Side-chain changes in a minibinder against a Sphingomonadales polyketide cyclase family protein

The starting design was a 69-residue minibinder that laid its second and third helices against its target, a Sphingomonadales protein of the polyketide cyclase / dehydrase and lipid transport family. All structures and binding effects described here were predicted by computation, and none was measured in a laboratory.

Starting design: MALKDRIYNDLKKILKEVKAKGTEKAEAVAEYLQVLIDFAENNIGAGDDNDDDYKLLLKTAKFLVKIGL

Target, possibly one domain of the full protein: MKQASSSVRTLSEAREKTARPDQRSVPAWSGSKDMEVYTRTWIACSALHLWIILRRVEWVERWNPYVIARRLTSDPNAIRYYFSNNPRSAVRTMFNGTLVIDDPGMTVTIEFGTRNHFRFTETLSIERTPDRQWLRHDLTGEGLGVKLIGRILTRRIRPMMLHANTMLDEFMTSLQAPVERQGRRNVHMQRARFGSASQMKMCANDLRKGDDPCPKT

Predicted starting complex, target first:
Amino acid sequence: MKQASSSVRTLSEAREKTARPDQRSVPAWSGSKDMEVYTRTWIACSALHLWIILRRVEWVERWNPYVIARRLTSDPNAIRYYFSNNPRSAVRTMFNGTLVIDDPGMTVTIEFGTRNHFRFTETLSIERTPDRQWLRHDLTGEGLGVKLIGRILTRRIRPMMLHANTMLDEFMTSLQAPVERQGRRNVHMQRARFGSASQMKMCANDLRKGDDPCPKT
Amino acid sequence: MALKDRIYNDLKKILKEVKAKGTEKAEAVAEYLQVLIDFAENNIGAGDDNDDDYKLLLKTAKFLVKIGL
Repeated sequence: MKQASSSVRTLSEAREKTARPDQRSVPAWSGSKDMEVYTRTWIACSALHLWIILRRVEWVERWNPYVIARRLTSDPNAIRYYFSNNPRSAVRTMFNGTLVIDDPGMTVTIEFGTRNHFRFTETLSIERTPDRQWLRHDLTGEGLGVKLIGRILTRRIRPMMLHANTMLDEFMTSLQAPVERQGRRNVHMQRARFGSASQMKMCANDLRKGDDPCPKT
Repeated sequence: MALKDRIYNDLKKILKEVKAKGTEKAEAVAEYLQVLIDFAENNIGAGDDNDDDYKLLLKTAKFLVKIGL
């Protein structure tokens, strides 16, 4: 607890820190996170319509160009989470993860990463106010690997998440408009190769890439 | 060849050497290296590359190998 003047304390101490708005405008998780990205975006649609889309996690690829999620048949709380910070790349990193859907709280939580060093928690939630619906889209990371490269991760991931939020807003708007070209936009979605290491599946076709052979998965 | 390309190639060489060990520890380290390699690959040619970022990726990879093996 080295920075008691600025760090998290007991519940009564947390109330005493309310005089520091930037620490109170952020979720109150501990300072043990090695990487934190918090976003808040207005989405011009009803909370019910937004929640229907968000809770169907397998639909994430319809609006988020950076992520593909596949639920496991054998365990409804287990997912395979395929991520790239470059939407034009055929390469996605596959993570095993777990999914928690909180319907009363309108919150989706995905924990994913490697066993050690690279562990992430992504949260999508709806904050309802009397006059608008706010998307909270947060990503935190922990582990020695995240700590070591966290600054460069944050620099690349924050713009990615903001862009994904914009794409969600555009997706929700498109559901309200006449649907004449919507299906054409989605037919070019690339199928990432799937496995414990998505890079290795793609590299199984290295004769076509020519830049780097990969081990078979 | 640009520094970032050399670093990317060095990362892949390290991954190959680690995988060749065939142990459970080496498999775990290979997963960590794959995270770093994928990040490097997806950012090559992104236009705002910083050589120090790639040096940090390589340094991190070597450190994770040292402590994981």

On binder helix 2, Tyr32 lay against the target loop running from Thr114 to Phe118, Val35 met target Phe95 and Phe118, and Phe39 reached target Asn85, Ile152, Leu153 and Arg156. From helix 3, Leu56, Leu57, Thr60 and Phe63 covered a nonpolar helical surface formed by target Leu144, Leu148, Ile149 and Ile152. Each mutant was made from, and compared with, the best design so far, called the baseline.

1. For T60Y, the model expected binding to fall sharply. Thr60, on binder helix 3, had rested on target Leu148 and Ile149, but with tyrosine there the binder could not be placed reliably. The ring was probably too bulky for a spot where the helices came close. The starting design remained the baseline.

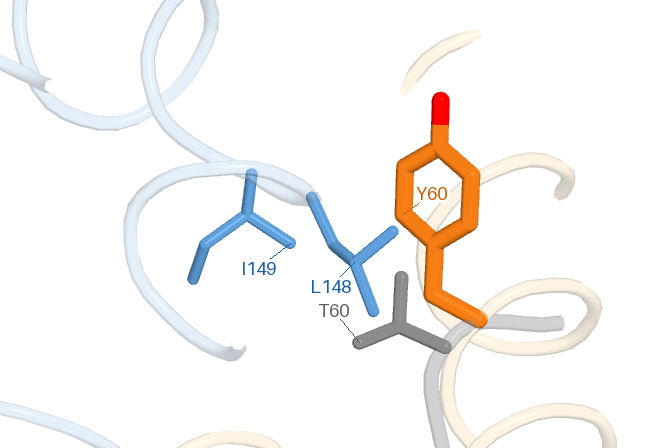
T60Y beside target Leu148 and Ile149, with the old side chain gray, the new one orange and target residues blue. Dashes in these pictures mark polar contacts in a single prediction; the text counts only contacts that most of the models share.

2. The G45D mutant was predicted to bind more strongly than the baseline. Gly45, at the end of binder helix 2, had made no lasting contact. Aspartate only grazed target Asn86 and Ser89, while binder Asp48 came to rest on target Arg156. Replacing a flexible glycine may have steadied this end of the helix. G45D was carried forward.

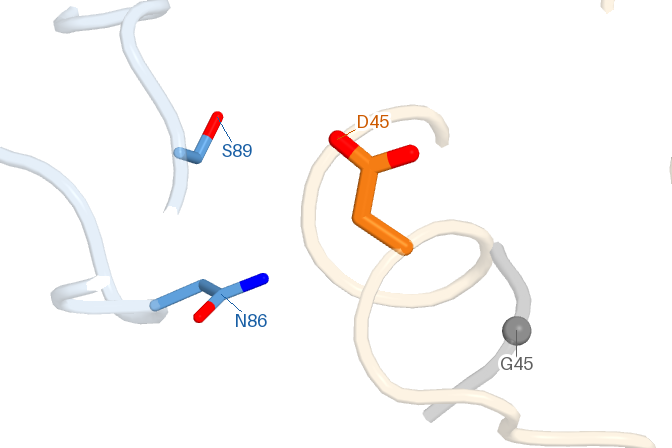
G45D near target Asn86 and Ser89, with the old binder overlaid on the new pose.

3. The binder was changed by Y32D, and what followed was a large enhancement of predicted binding. Tyrosine had leaned on target Thr114, Asn116, His117 and Phe118. Aspartate stayed against the last two and hydrogen-bonded to Thr114 and the His117 backbone. Binder Glu27, Ala28 and Glu31 also engaged target Arg115, although binder Leu36 and Asn43 lost some packing. A short polar side chain may have let helix 2 settle closer to the loop. The baseline now carried G45D and Y32D.

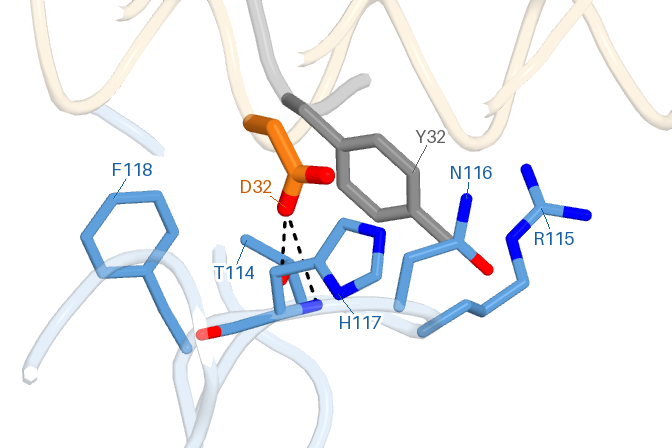
Y32D against the target loop from Thr114 to Phe118.

4. For V35T, binding was expected to fall, and the mutation was dropped. Threonine sat against target Phe95 and Phe118, just as valine had. The two side chains have nearly the same shape, so the likely cost was placing a hydroxyl, which prefers water or a hydrogen-bond partner, where a methyl had faced aromatic rings.

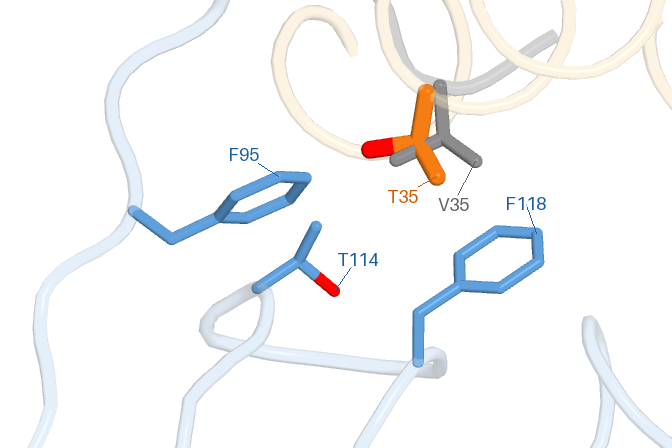
V35T with target Phe95, Thr114 and Phe118.

5. In the model, the L56Y mutant seemed to bind about as strongly as the baseline. Leu56, on binder helix 3, had touched target Ile149. Tyrosine kept that contact, reached target Leu148 and hydrogen-bonded to its backbone. Contacts along helix 2 shifted too, perhaps offsetting the gain, and leucine stayed.

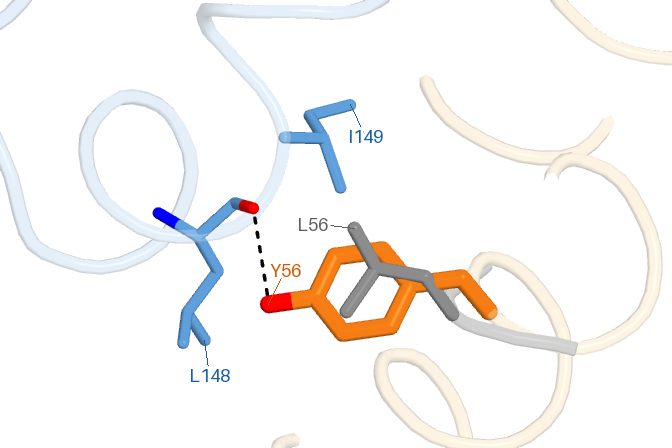
L56Y beside target Leu148 and Ile149.

6. The V35W mutation brought a large impairment of predicted binding. Tryptophan kept valine's two phenylalanine partners and added target Thr114, Phe120, Ile149 and Leu153, but binder Asp38 and Asn42 lost their hydrogen bonds to target Asn85. Touching more residues did not mean fitting better, and the big ring plausibly crowded the site. Valine was retained.

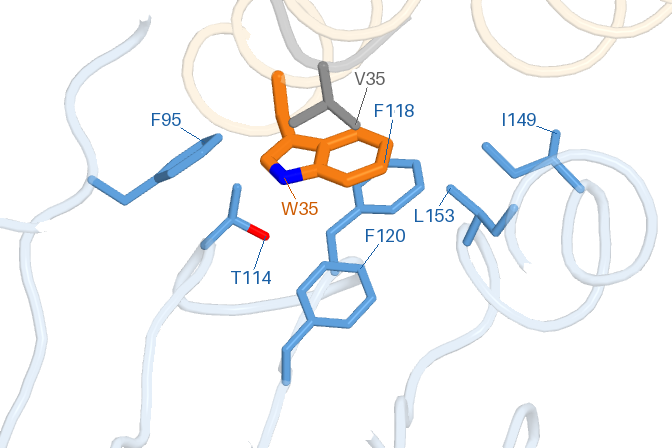
V35W among target Phe95, Thr114, Phe118, Phe120, Ile149 and Leu153.

7. For I67N, the model expected binding to hold. Near the end of binder helix 3, isoleucine and asparagine alike only brushed target His117 and Leu144, so polarity probably mattered little there. The hydrogen bonds to target Asn85 vanished here too, suggesting that their loss alone had not explained V35W. The baseline stood.

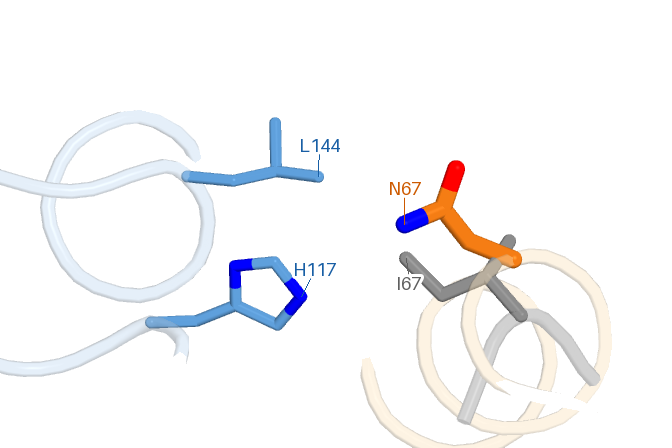
I67N near target His117 and Leu144.

8. The N43D mutant was computed to bind about as well as the baseline, and was set aside. Binder Asn43 had hydrogen-bonded to target Arg156. An aspartate could in principle pair with that arginine, yet it made no stable target contact. The original bond appeared dispensable.

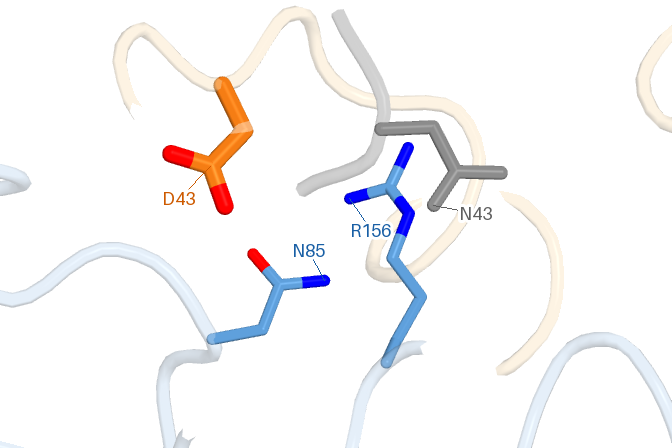
N43D near target Asn85 and Arg156, with the old binder overlaid on the new pose.

9. The binder was changed by D53F, with no net effect on predicted binding. Asp53, on helix 3, had lain against target Ile152 and formed a salt bridge with target Arg155. Phenylalanine kept the first contact, gave up the bridge and leaned on target Arg156. New packing may have balanced the lost charge pair. Aspartate stayed.

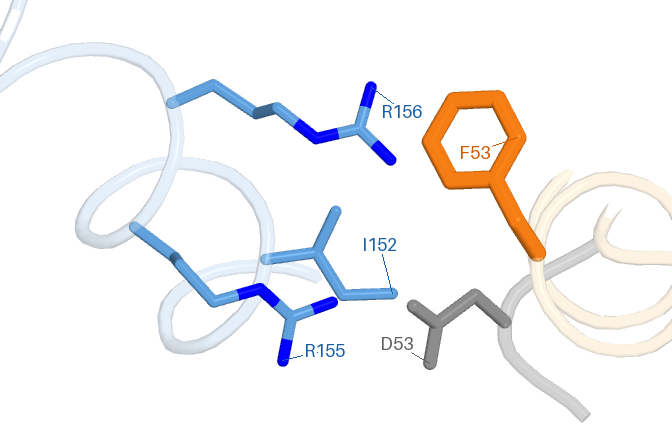
D53F with target Ile152, Arg155 and Arg156.

10. For N42T, binding was expected to stay level. Binder Asn42 had touched target Asn85 and Arg156 and hydrogen-bonded to the Asn85 backbone. Threonine lost the arginine but still touched and bonded to Asn85, so either small polar residue seemed adequate. The baseline was unchanged.

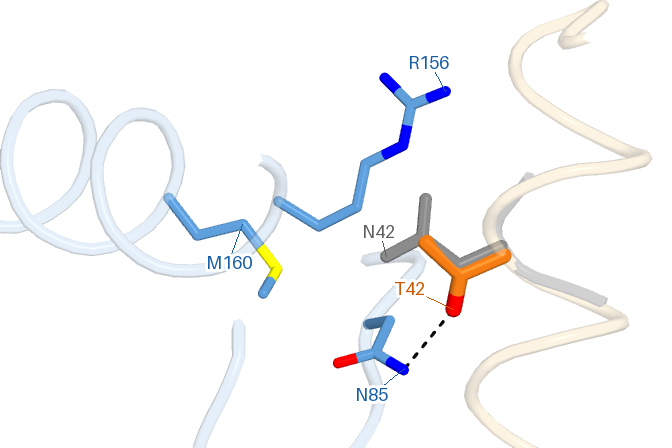
N42T with target Asn85, Arg156 and Met160.

11. The L36Y mutant appeared to match the baseline in predicted binding. Leu36, on binder helix 2, had rested on target Ile149. Tyrosine added target Phe118 and Gly145, with a hydrogen bond to the glycine backbone. There was evidently room for a ring, unlike at neighboring position 35, but the extra contacts brought no clear benefit and leucine stayed.

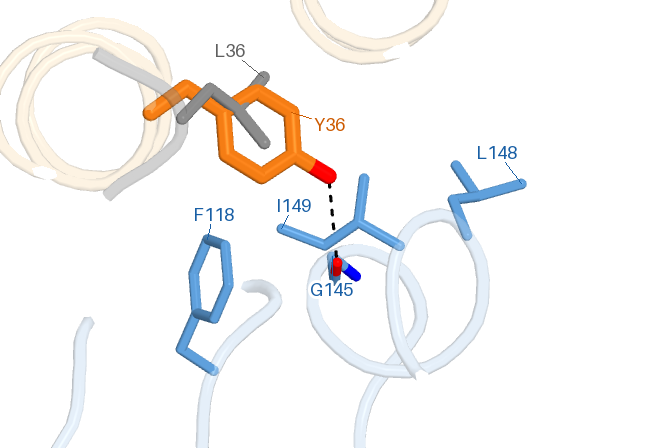
L36Y among target Phe118, Gly145, Leu148 and Ile149.

12. The E27A mutation left modelled binding essentially unchanged and was not kept. Binder Glu27 had formed a salt bridge with target Arg115, which alanine scarcely reached. In the baseline, binder Glu24 and Glu31 also paired with that arginine, which may have made this bridge redundant.

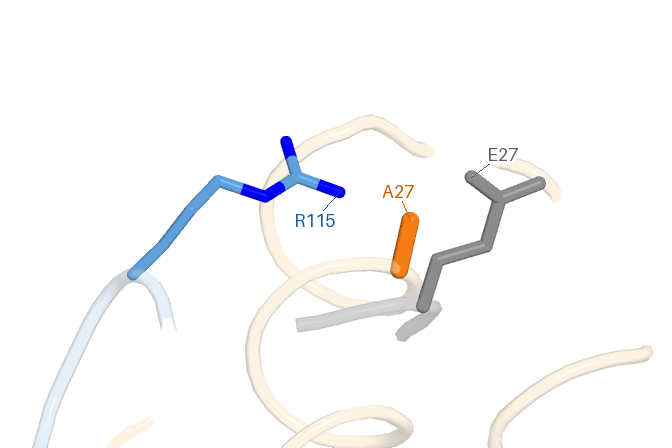
E27A beside target Arg115.

13. For D38N, the model expected binding to hold steady. Binder Asp38 had hydrogen-bonded to target Thr93 and, through its own backbone, to target Asn85. Asparagine kept the Thr93 bond, lost the other and touched target Val91. The negative charge seemed unnecessary, but removing it gained nothing, so aspartate remained.

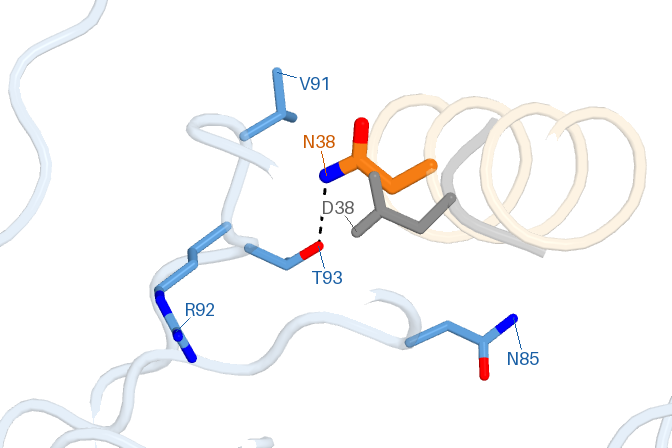
D38N with target Asn85, Val91, Arg92 and Thr93.

14. The E27Y mutant was predicted to bind about as tightly as the baseline. Like alanine, tyrosine gave up the salt bridge and made only glancing contact with target Arg115. With small, aromatic and acidic side chains faring alike, this binder position looked peripheral. Glutamate stayed.

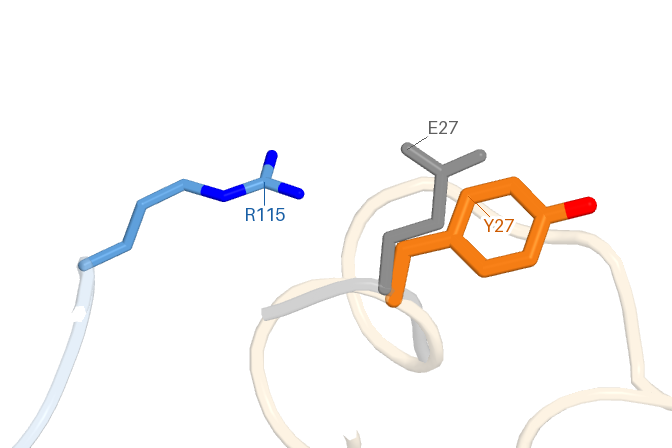
E27Y beside target Arg115.

15. The binder was changed by D32S, and no net change in computed binding followed. Serine still lay against target His117 and Phe118, and replaced aspartate's hydrogen bonds with ones to target His117 and the Asn116 backbone. This suggested that the gain over tyrosine had come from compactness and hydrogen bonding more than from charge. Asp32 remained in the baseline.

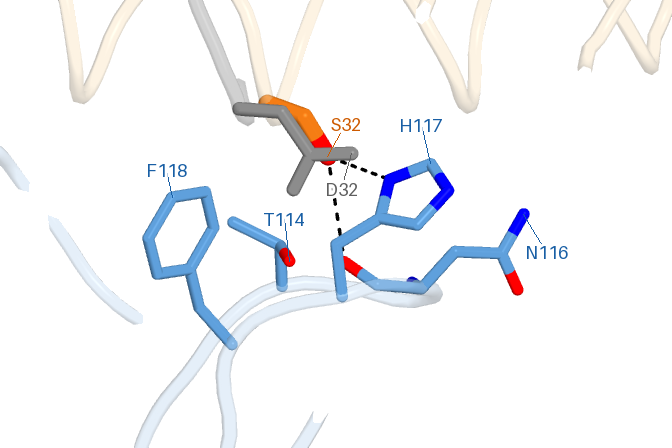
D32S with target Thr114, Asn116, His117 and Phe118.

16. For D53E, binding was expected to hold. Glutamate, one methylene longer than aspartate, preserved both the packing against target Ile152 and the salt bridge with target Arg155. The flexible arginine could presumably accommodate either length. The mutation was not carried forward.

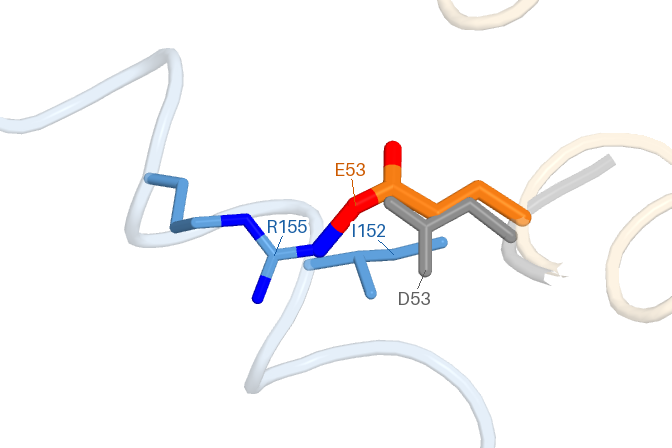
D53E with target Ile152 and Arg155.

17. The T60Y mutant, now made alongside G45D and Y32D, was predicted to bind less strongly than the baseline. This time tyrosine could be placed, against the same target Leu148 and Ile149 that threonine had touched. Binder Gln34 and Asn42 lost contacts, but so had they in neutral mutants. Crowding again seemed the likelier cause, and threonine stayed.

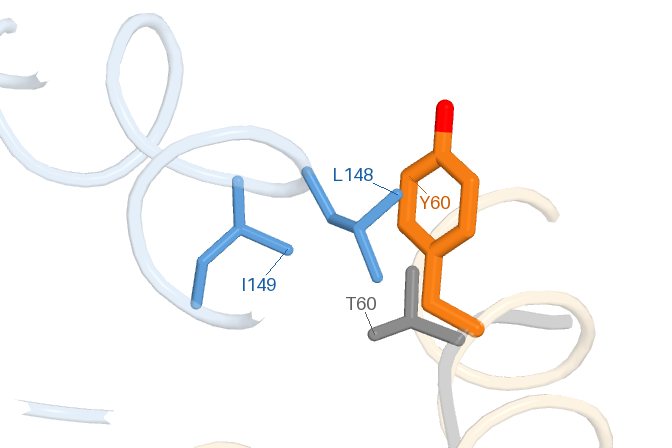
T60Y against target Leu148 and Ile149.

18. The Q34S mutation had no net effect on predicted binding. Gln34, on binder helix 2, had rested against Thr93 on a target strand, and the shorter serine hardly reached it. That contact apparently contributed little, and the baseline stood.

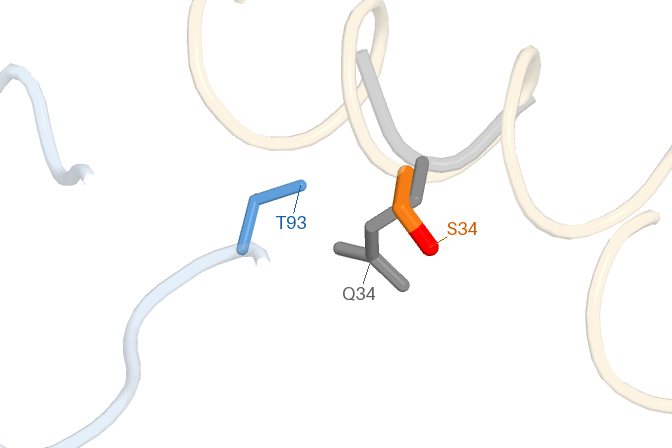
Q34S beside target Thr93.

The best design overall carried G45D and Y32D. Its predicted binding was far better than that of the start, and its interface was modelled with confidence.

Final design: MALKDRIYNDLKKILKEVKAKGTEKAEAVAEDLQVLIDFAENNIDAGDDNDDDYKLLLKTAKFLVKIGL

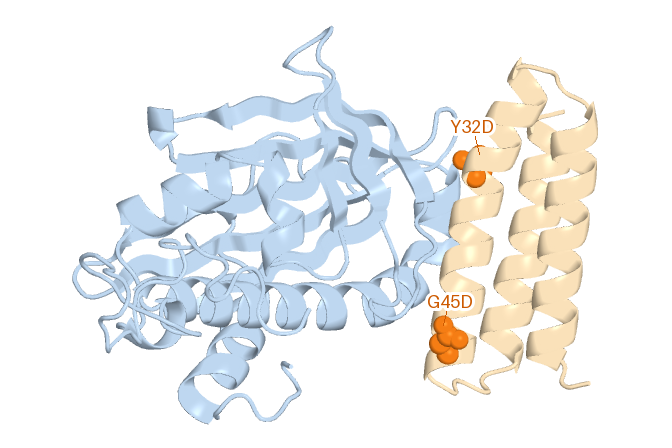
The final complex, with the target pale blue, the binder pale orange, and binder Asp32 and Asp45 as orange spheres.

So what did this target want from a binder? The predictions favored a short polar side chain at binder position 32, aspartate or serine, hydrogen-bonding to the target loop around His117. At 35 they favored compact, nonpolar valine against target Phe95 and Phe118, and at 60 the small threonine against target Leu148 and Ile149. At 45 they preferred aspartate, which hydrogen-bonded to target Asn86 in the final complex, over glycine.

Around those positions, binder Phe39, Leu57, Phe63 and Leu64 supplied nonpolar packing, though none was varied, and acidic binder residues faced target Arg115, Arg155 and Arg156. Binder positions 27, 34, 36, 38, 42, 43, 53, 56 and 67 tolerated the single substitutions tried, even when a salt bridge or hydrogen bond was lost. The choices to avoid, by these predictions, were tyrosine at 32 or 60, and either a bulky tryptophan or a polar threonine at 35.